# Designing an antibody against a helical DUF4351 protein

An arginine sits in a short loop among helices rich in glutamate, a lone positive charge on a largely acidic surface. That surface belongs to a DUF4351 domain-containing protein from a Poribacteria bacterium, and the binder here was an antibody Fv. All structures and binding effects below are model predictions, and experiments might show something different.

Target: MRESKFYQRQMEKAARETTLKNTLTVLNRKFPAEAVNALTSEMQNIDDLQRLEQLLIAAAEARNLDTFTQMLHESEPVGRQQAAN

Starting design: VH: DVQLQESGPSLVKPSQTLSLTCSVTGDSITRNSWSWIRKFPGNRLEYMGYVNYRGRIRYNPSLKSRISITRDTSKNQYYLDLNSVTTEDTATYYCANGGVAYWGQGTLVTVSA VL: DIVLTQSPATLSVTPGNSVSLSCRASQSVSKLLHWYQQKSHESPRLLIKYTTVRVSGIPSRFRGRGRGTRFRLSINSVETEDFGMYFCQQTYRFPYTFGGGTKLEIK

A model of the two together, with the target as the first chain:
């Protein structure tokens, strides 16, 4: 039981790291590396796998980095989001 | 290849609603973000808001209850409505894509009695 | 809101000389700082995206640098067609904001 929860945490950590790596790989293929690097530390702090997976999709779909940055900031967890007016 | 063209009235009376259309050619509006930007007399630029490629909208808080941005994907157009205008809303209005690489030519809207 | 302060407000230059325009942000905008040129009665023209990336068709005499809160646009060997207004814009945090502009004029 304790070992199963530890294994689940390690699998989730590996999935987050892989999804982040893939997201950065897509962004670096499409956009200037120095601009993508500007977002990397912000993205490294994301611990929600579903949010990272949605950002991977956004990286593939975005026509420009500003559009991706909009998605990054719109997808922030509840409690950090600014009220949209 | 991408072209944006603003259309709408050039004169609006105070307290009325300013309504503008941006017609987009050379790209589908479902594939990009689209914005409205205005330039006041005296060269001050203001980013008014956008609709993202998934249809979500954000407005500059300075305009909050007065502004509406909508789109019609079948016409490949998006729209600006600005309610309760005053002479301070006199400006050149531009539509632009996400990344703001392509701008329309701009349309001067004068708010005057 | 992130305030962008451009300086100087006006910059007089003899063609052939080089200039540097400043844009300072009230808080970090990372590298998401862009430069536009606007001539009288025209739409703004994007020159540089993401601090350093020239848009296709922009001459190499235009160069951008900076990060965080301090940014510059350099124009080497200014040409007569370069005179006009220059604006910086940040797209790091909504609402996106523009600087007040620098007018580049003939000396």
């Amino acid at each position: 039981m304790r070992e199963s929860k530890f294994y689940q945490r390690q699998m989730e950590k590996a999935a987050r790291e892989t999804t982040l790596k893939n997201t950065l790989t897509v962004l670096n293929r499409k956009f200037p590396a120095e601009a993508v690097n500007a977002l990397t530390s912000e993205m490294q702090n994301i611990d929600d796998l579903q949010r990272l997976e949605q950002l991977l999709i956004a990286a593939a779909e975005a026509r420009n980095l500003d559009t991706f940055t909009q998605m990054l900031h719109e997808s922030e967890p509840v409690g950090r989001q600014q009220a949209a007016n | 290849d991408v072209q944006l063209q603003e259309s709408g009235p050039s004169l609006v009376k105070p307290s009325q609603t300013l309504s503008l259309t941006c017609s987009v050619t050379g790209d589908s509006i479902t594939r990009n973000s689209w914005s409205w930007i205005r330039k006041f007399p005296g060269n001050r630029l203001e980013y008014m808001g956008y609709v993202n490629y998934r249809g979500r909208i954000r407005y500059n808080p300075s305009l909050k209850s007065r502004i509406s941005i909508t789109r019609d994907t079948s016409k490949n157009q998006y729209y600006l409505d600005l309610n309760s205008v005053t002479t301070e809303d006199t400006a050149t209005y531009y539509c632009a894509n996400g990344g703001v690489a392509y701008w329309g030519q701009g349309t001067l809207v004068t708010v005057s009695a | 809101d992130i305030v962008l302060t451009q300086s100087p407000a006006t910059l007089s230059v003899t063609p052939g000389n080089s200039v540097s325009l400043s844009c300072r942000a009230s808080q970090s905008v990372s590298k998401l700082l862009h430069w536009y040129q606007q001539k009288s009665h025209e739409s703004p023209r994007l020159l540089i995206k993401y601090t350093t990336v020239r848009v296709s068709g922009i001459p190499s005499r235009f160069r951008g640098r900076g990060r965080g809160t301090r940014f510059r646009l350099s124009i080497n060997s200014v040409e007569t067609e370069d005179f006009g207004m220059y604006f910086c814009q940040q797209t790091y945090r909504f609402p996106y904001t523009f600087g007040g502009g620098t007018k580049l004029e003939i000396k």

Numbering is sequential along each chain. Antibody residues are labelled heavy or light, and all others belong to the target.

In the starting model, the heavy chain reached that arginine, Arg63, along with Glu61, Asn64 and the helix running from Thr67 to Glu74. The light chain covered Glu34 to Glu42 and also met Leu65, Asp66 and His73. Each design was built on the best so far, the incumbent, and compared with it.

## 1. Heavy S33N

Heavy Ser33, in CDR-H1, hydrogen-bonded to Gln70. Lengthening it to asparagine was predicted to be neutral, and serine stayed. The amide kept the bond and lay against Thr67 and Gln70. Hydrogen bonds appeared elsewhere and one was lost, with no net benefit.

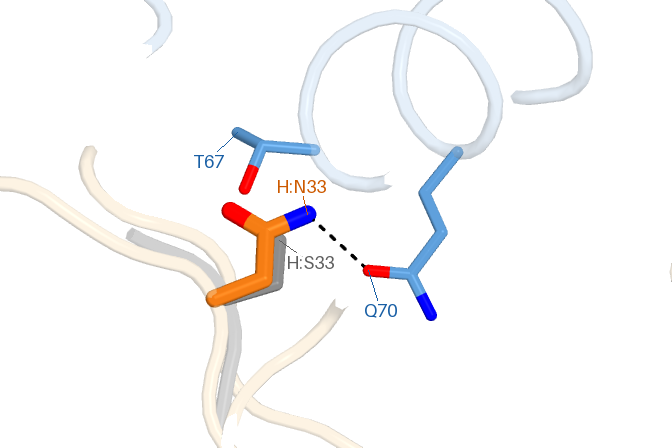
Heavy S33N beside Thr67 and Gln70, with the old side chain gray, the new one orange and target residues blue. Throughout, dashed lines are the polar contacts of just the one model drawn; the description keeps to bonds found in a majority of the models.

## 2. Heavy I57T

Heavy Ile57, in CDR-H2, had no consistent contact with the target. Threonine scored level with the incumbent and was not adopted. It made no lasting contact either, which probably explains the indifference.

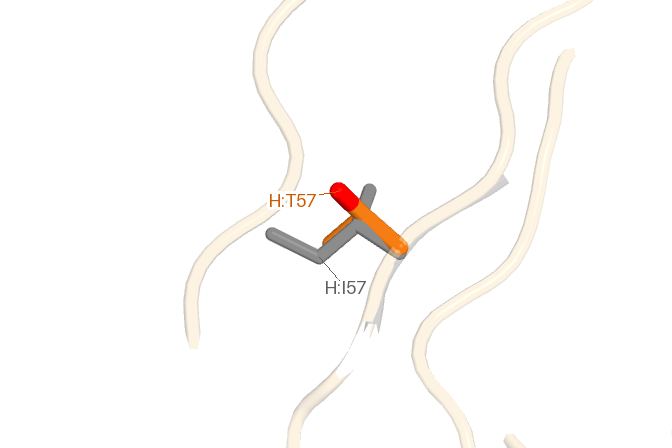
Heavy I57T, with no target residue near enough to draw.

## 3. Heavy R56E

Heavy Arg56 only grazed Met71 and Glu74. Reversing its charge was predicted to impair binding severely, and the design was dropped. No reliable pose emerged. A glutamate near Glu74 would plausibly be repelled, so charge may matter even at the rim of an interface.

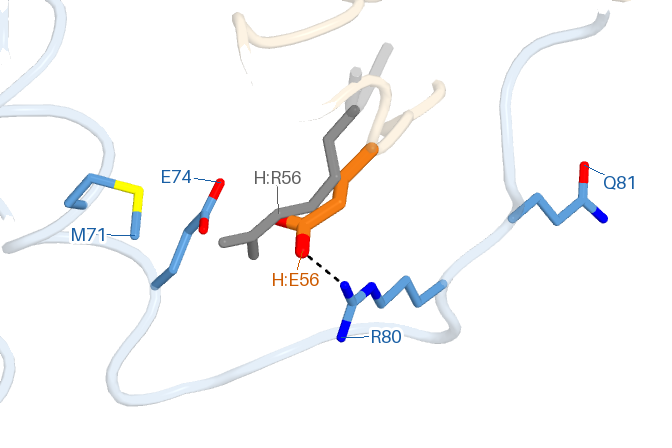
Heavy R56E with Met71, Glu74, Arg80 and Gln81.

## 4. Heavy D27Y

Heavy Asp27, in CDR-H1, formed a salt bridge with Arg63. Tyrosine scored far below the incumbent and was rejected. The complex could not be modelled with confidence, perhaps because a bulky, neutral ring had replaced the arginine's charge partner.

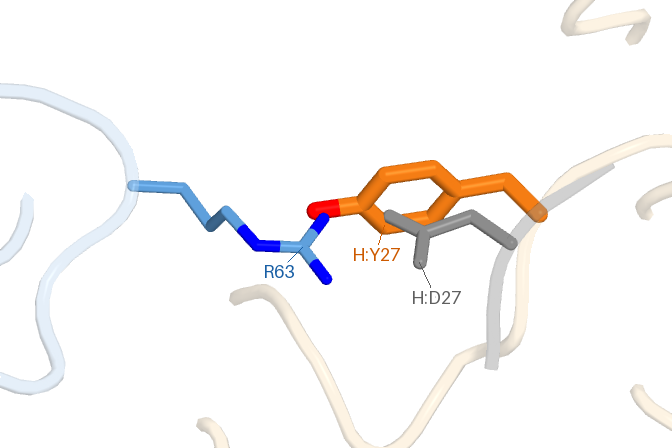
Heavy D27Y near Arg63, overlaid on the earlier pose.

## 5. Heavy Y53F

Heavy Tyr53, in CDR-H2, hydrogen-bonded to Glu61 and rested against Glu61, Thr67 and Met71. Removing its hydroxyl left predicted binding about the same, so the incumbent stood. Phenylalanine kept all the packing, suggesting that nonpolar contact mattered more here than the hydrogen bond.

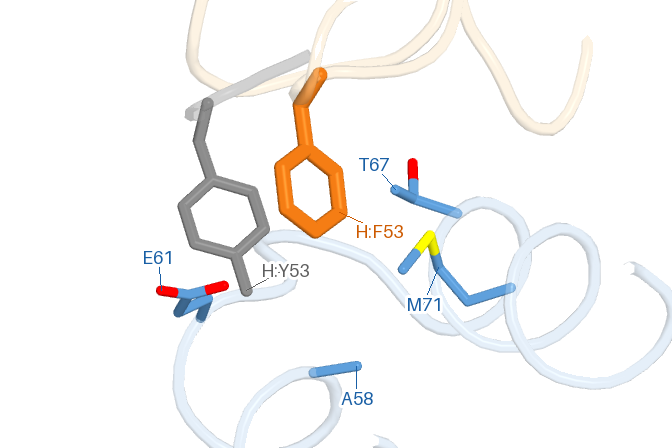
Heavy Y53F among Ala58, Glu61, Thr67 and Met71.

## 6. Heavy N32R

Heavy Asn32, in CDR-H1, made a hydrogen bond to Asn64. Arginine was predicted to be strongly deleterious and was discarded. Its pose was uncertain, but a long, positive side chain would probably crowd this loop and repel nearby Arg63.

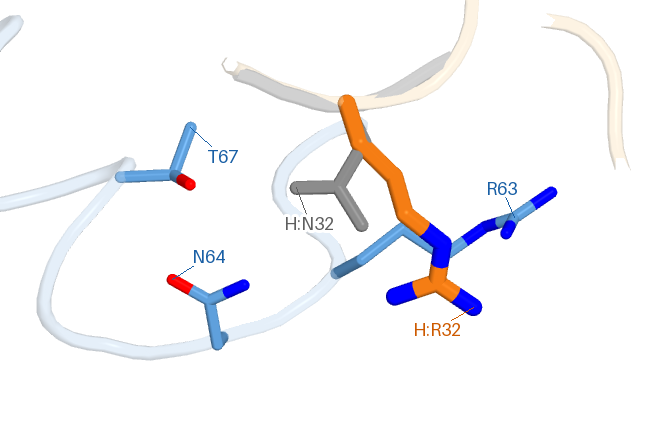
Heavy N32R with Arg63, Asn64 and Thr67, overlaid on the earlier pose.

## 7. Light H34R

Light His34, in CDR-L1, made no persistent target contact. The arginine design was far inferior by the score, and histidine remained. No trustworthy pose was found, although Asp66 offered an opposite charge nearby. The contacts do not explain this, but arginine may have been too large for a position near where the two antibody chains meet.

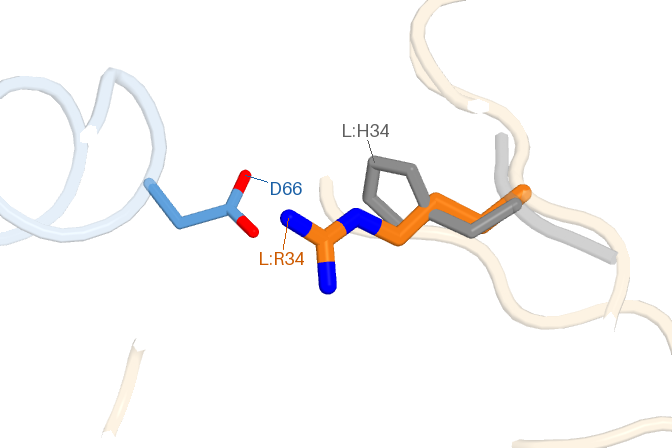
Light H34R near Asp66, overlaid on the earlier pose.

## 8. Light Y50S

Light Tyr50, in CDR-L2, lay against Ala35 and Leu65 and hydrogen-bonded to the backbone of Asp66. Serine scored far lower and was set aside. The model no longer settled on a clear pose. Serine has a hydroxyl too, but is presumably too short to reach the same partner or cover the nonpolar patch.

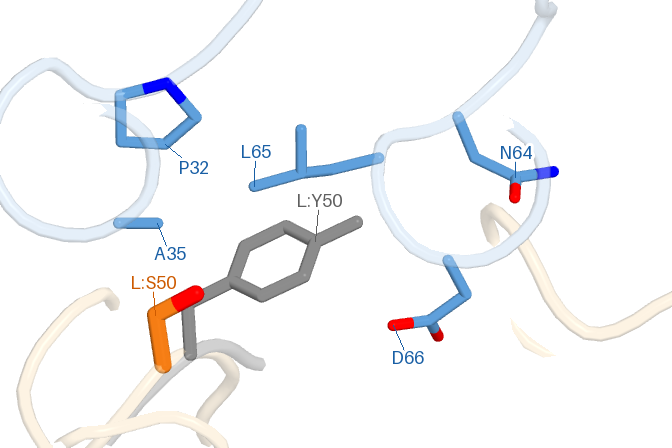
Light Y50S with Pro32, Ala35, Asn64, Leu65 and Asp66, overlaid on the earlier pose.

## 9. Heavy N32D

This substitution turned the amide of heavy Asn32, bonded to Asn64, into a carboxylate. It was predicted to improve binding, and the design became the incumbent. Aspartate held on to Asn64 and added a hydrogen bond to Thr67. With almost the same shape as asparagine, it probably offered a better hydrogen-bond acceptor and a charge suited to the neighborhood of Arg63.

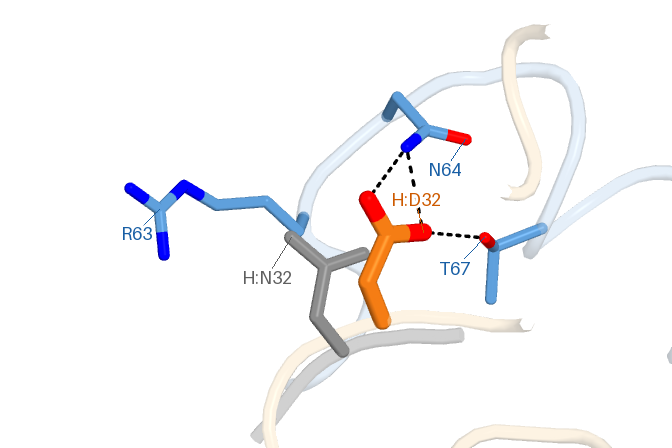
Heavy N32D with Arg63, Asn64 and Thr67.

## 10. Heavy N52F/G99L and light Y50F/V53T

In the incumbent, heavy Asn52 brushed Gln70, Met71 and Glu74, while heavy Gly99 skimmed Asn64 and Asp66. Light Tyr50 met Ala35, Ala38, Leu65 and the Asp66 backbone, and light Val53 covered Pro32, Glu34 and Ala35. Together, the substitutions scored far below the incumbent, and none was kept.

Heavy Phe52 now leaned on Met71 and Val78, and heavy Leu99 on Asp66 and Gln70. Light Phe50 shifted to Asp66 and Thr69, light Thr53 lost its hold on the target, and heavy Asp32 lost its bond to Asn64. The binder seems to have slipped away from Ala35, though no single substitution can be blamed.

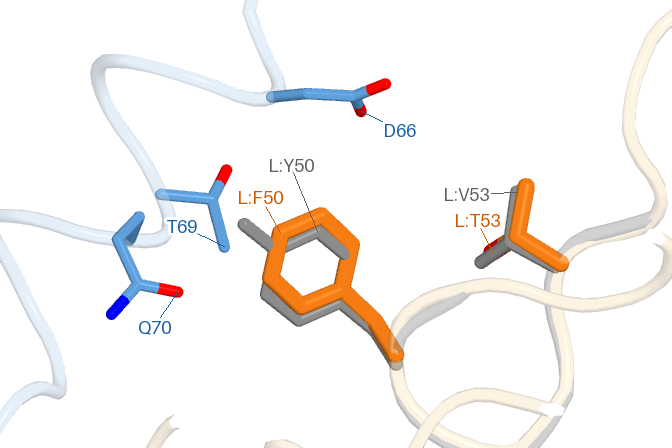
The light Y50F/V53T substitutions with Asp66, Thr69 and Gln70.

## 11. Heavy G99P

Heavy Gly99, in CDR-H3, made only glancing contact with Asn64 and Asp66. Proline was predicted to be deleterious, so glycine stayed. The ring pressed against Asp66, and the backbone of light Tyr92 lost its bond to His73. This spot may need glycine's small size or flexible backbone.

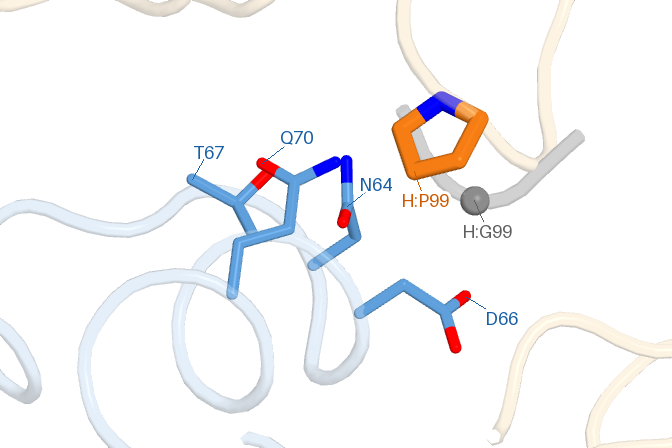
Heavy G99P with Asn64, Asp66, Thr67 and Gln70.

## 12. Light T52S

Light Thr52, in CDR-L2, hydrogen-bonded to Glu34. Serine was predicted to be neutral and was not carried forward. It made the same bond, so threonine's methyl group apparently added little.

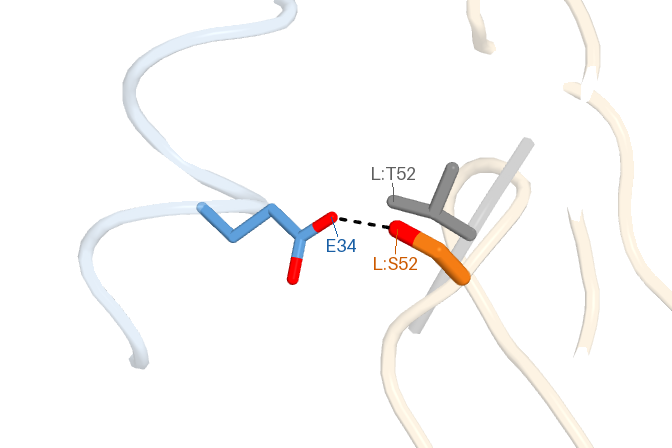
Light T52S beside Glu34.

## 13. Heavy S33N/Y53L and light T91I/Y96E

Heavy Ser33 bonded to Gln70, and heavy Tyr53 bonded to Glu61 while covering Thr67 and Met71. In CDR-L3, light Thr91 grazed Asp66, Thr69 and His73, and light Tyr96 grazed Gln70. The combination was superior by the score, and all its substitutions passed into the new incumbent.

Heavy Asn33, light Glu96 and the unchanged heavy Tyr47 all hydrogen-bonded to Gln70, whose amide can both donate and accept. Heavy Leu53 rested on Glu61 and Met71, while light Ile91 remained a marginal contact. Light His34 gained a bond to Asp66, and some light-chain packing was lost. The network around Gln70 is a plausible source of the gain, but the credit belongs to the set, and S33N alone had been neutral.

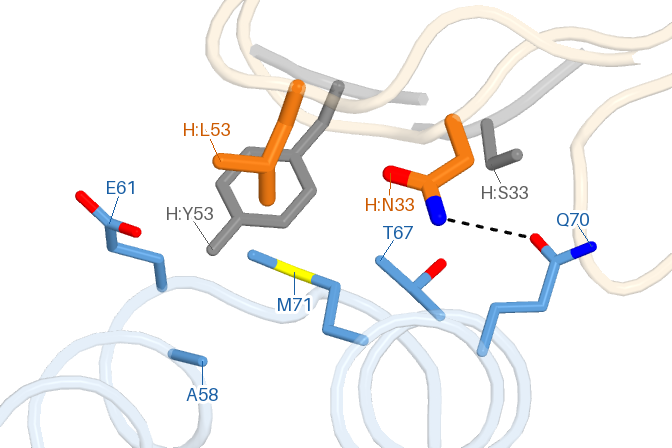
The heavy S33N/Y53L substitutions with Ala58, Glu61, Thr67, Gln70 and Met71.

## 14. Heavy R31N

Heavy Arg31 lay against Arg63, putting two positive charges close together. Asparagine scored on a par with the incumbent, which kept its place. It preserved the packing without the like charge, so any repulsion was probably mild or offset by other effects.

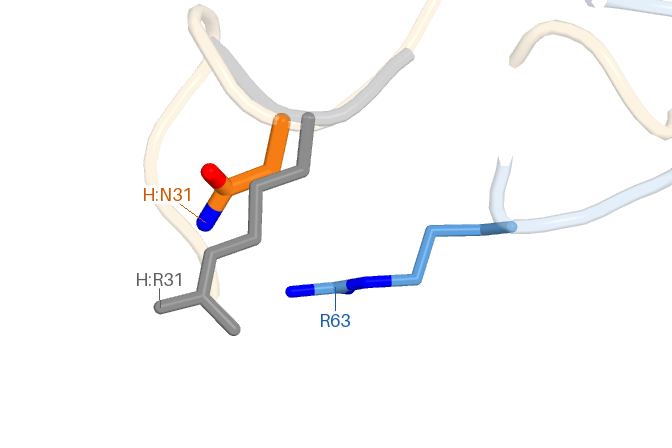
Heavy R31N next to Arg63.

## 15. Light E96I

Light Glu96 lay along Gln70 and hydrogen-bonded to it. Isoleucine was predicted to impair binding, and glutamate was retained. The nonpolar side chain hardly reached Gln70 and could not bond to it, which supports a real contribution from the polar contact.

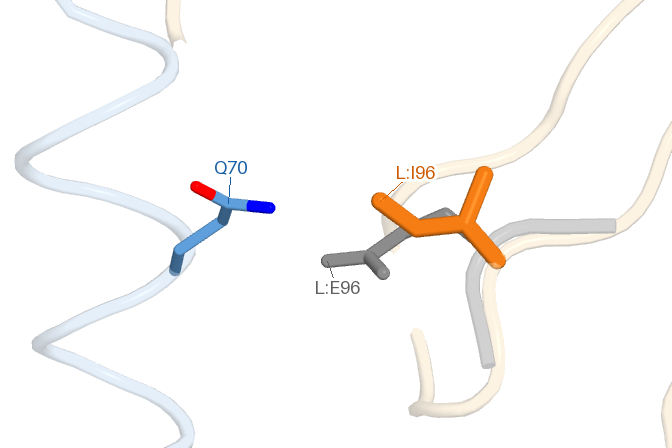
Light E96I near Gln70.

## 16. Heavy V100F

Heavy Val100, in CDR-H3, had no stable contact with the target. Phenylalanine was predicted to be beneficial, and this design took over as incumbent. The larger side chain reached Asp66 and settled against it. Filling that space apparently outweighed the loss of a bond between the light Tyr92 backbone and His73.

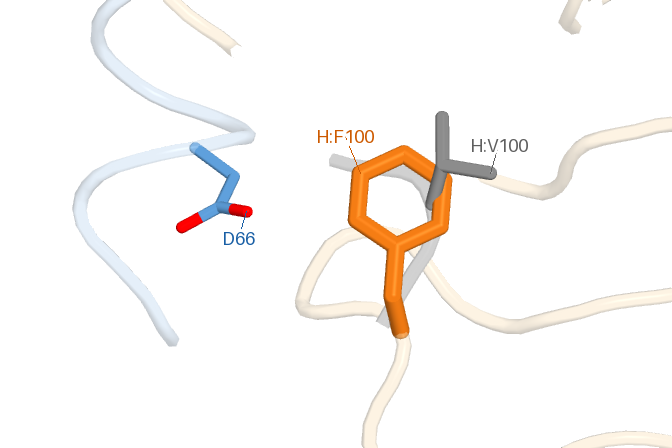
Heavy V100F beside Asp66.

## 17. Light Y50F

Light Tyr50 now covered Pro32, Ala35 and Leu65, and hydrogen-bonded to Asp66 and the Leu65 backbone. Phenylalanine, this time on its own, scored below the incumbent and was rejected. It still met Ala35 and Leu65, but both bonds and the Pro32 contact disappeared. Taken with the serine result, this suggests that both ring and hydroxyl mattered.

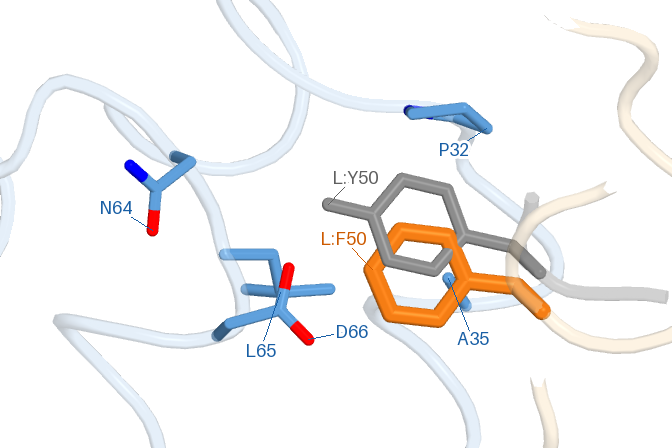
Light Y50F with Pro32, Ala35, Asn64, Leu65 and Asp66.

## 18. Heavy Y50F

Heavy Tyr50, in CDR-H2, rested on Gln70 and Glu74 and hydrogen-bonded to the latter. The phenylalanine design was inferior by the score, so tyrosine stayed. Only the Gln70 packing survived at this position, and the hydroxyl's bond to Glu74 was the likely loss.

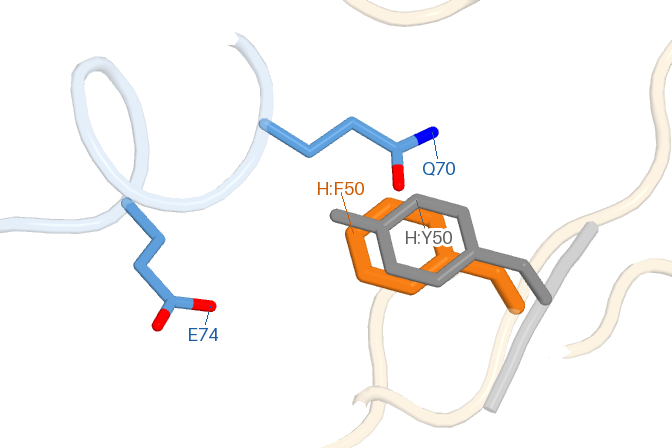
Heavy Y50F with Gln70 and Glu74.

## What this target wants

The best design overall was design 16, carrying heavy N32D/S33N/Y53L/V100F and light T91I/Y96E. It scored far above the start, with a confidently modelled interface.

Final design: VH: DVQLQESGPSLVKPSQTLSLTCSVTGDSITRDNWSWIRKFPGNRLEYMGYVNLRGRIRYNPSLKSRISITRDTSKNQYYLDLNSVTTEDTATYYCANGGFAYWGQGTLVTVSA VL: DIVLTQSPATLSVTPGNSVSLSCRASQSVSKLLHWYQQKSHESPRLLIKYTTVRVSGIPSRFRGRGRGTRFRLSINSVETEDFGMYFCQQIYRFPETFGGGTKLEIK

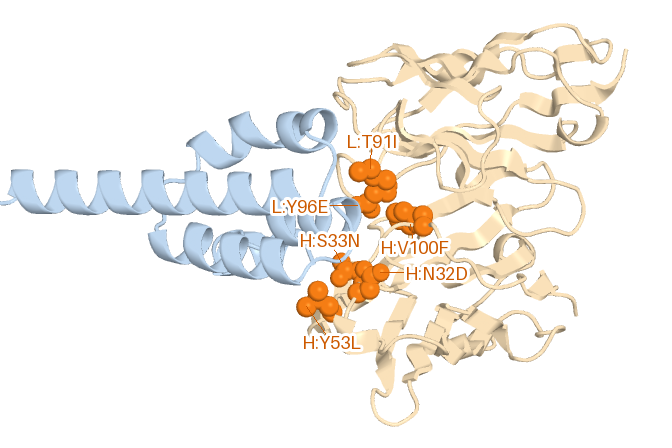
The final complex, with the target pale blue, the binder pale orange and the substituted side chains as orange spheres.

The predictions favor short acidic side chains at heavy 27 and 32, facing Arg63, Asn64 and Thr67. They favor polar partners around Gln70, notably glutamate at light 96, and a phenylalanine at heavy 100 against Asp66. Tyrosine is preferred at position 50 of both chains: the heavy one bonds to Glu74, and the light one combines packing on Ala35 and Leu65 with hydrogen bonds around Asp66.

Heavy 53 appears to need mainly nonpolar bulk against Met71. Salt bridges from heavy Arg54, light Lys31 and light Arg93 to Glu61, Glu34 and Glu42, respectively, complete the modelled interface, although those positions were never varied. Heavy 31, heavy 57 and light 52 tolerated the substitutions tried.

The predictions argue against arginine at heavy 32 or light 34, glutamate at heavy 56, and replacing heavy Gly99 with proline. They also disfavor giving up the charge of heavy Asp27 or light Glu96, or the hydroxyl of either Tyr50.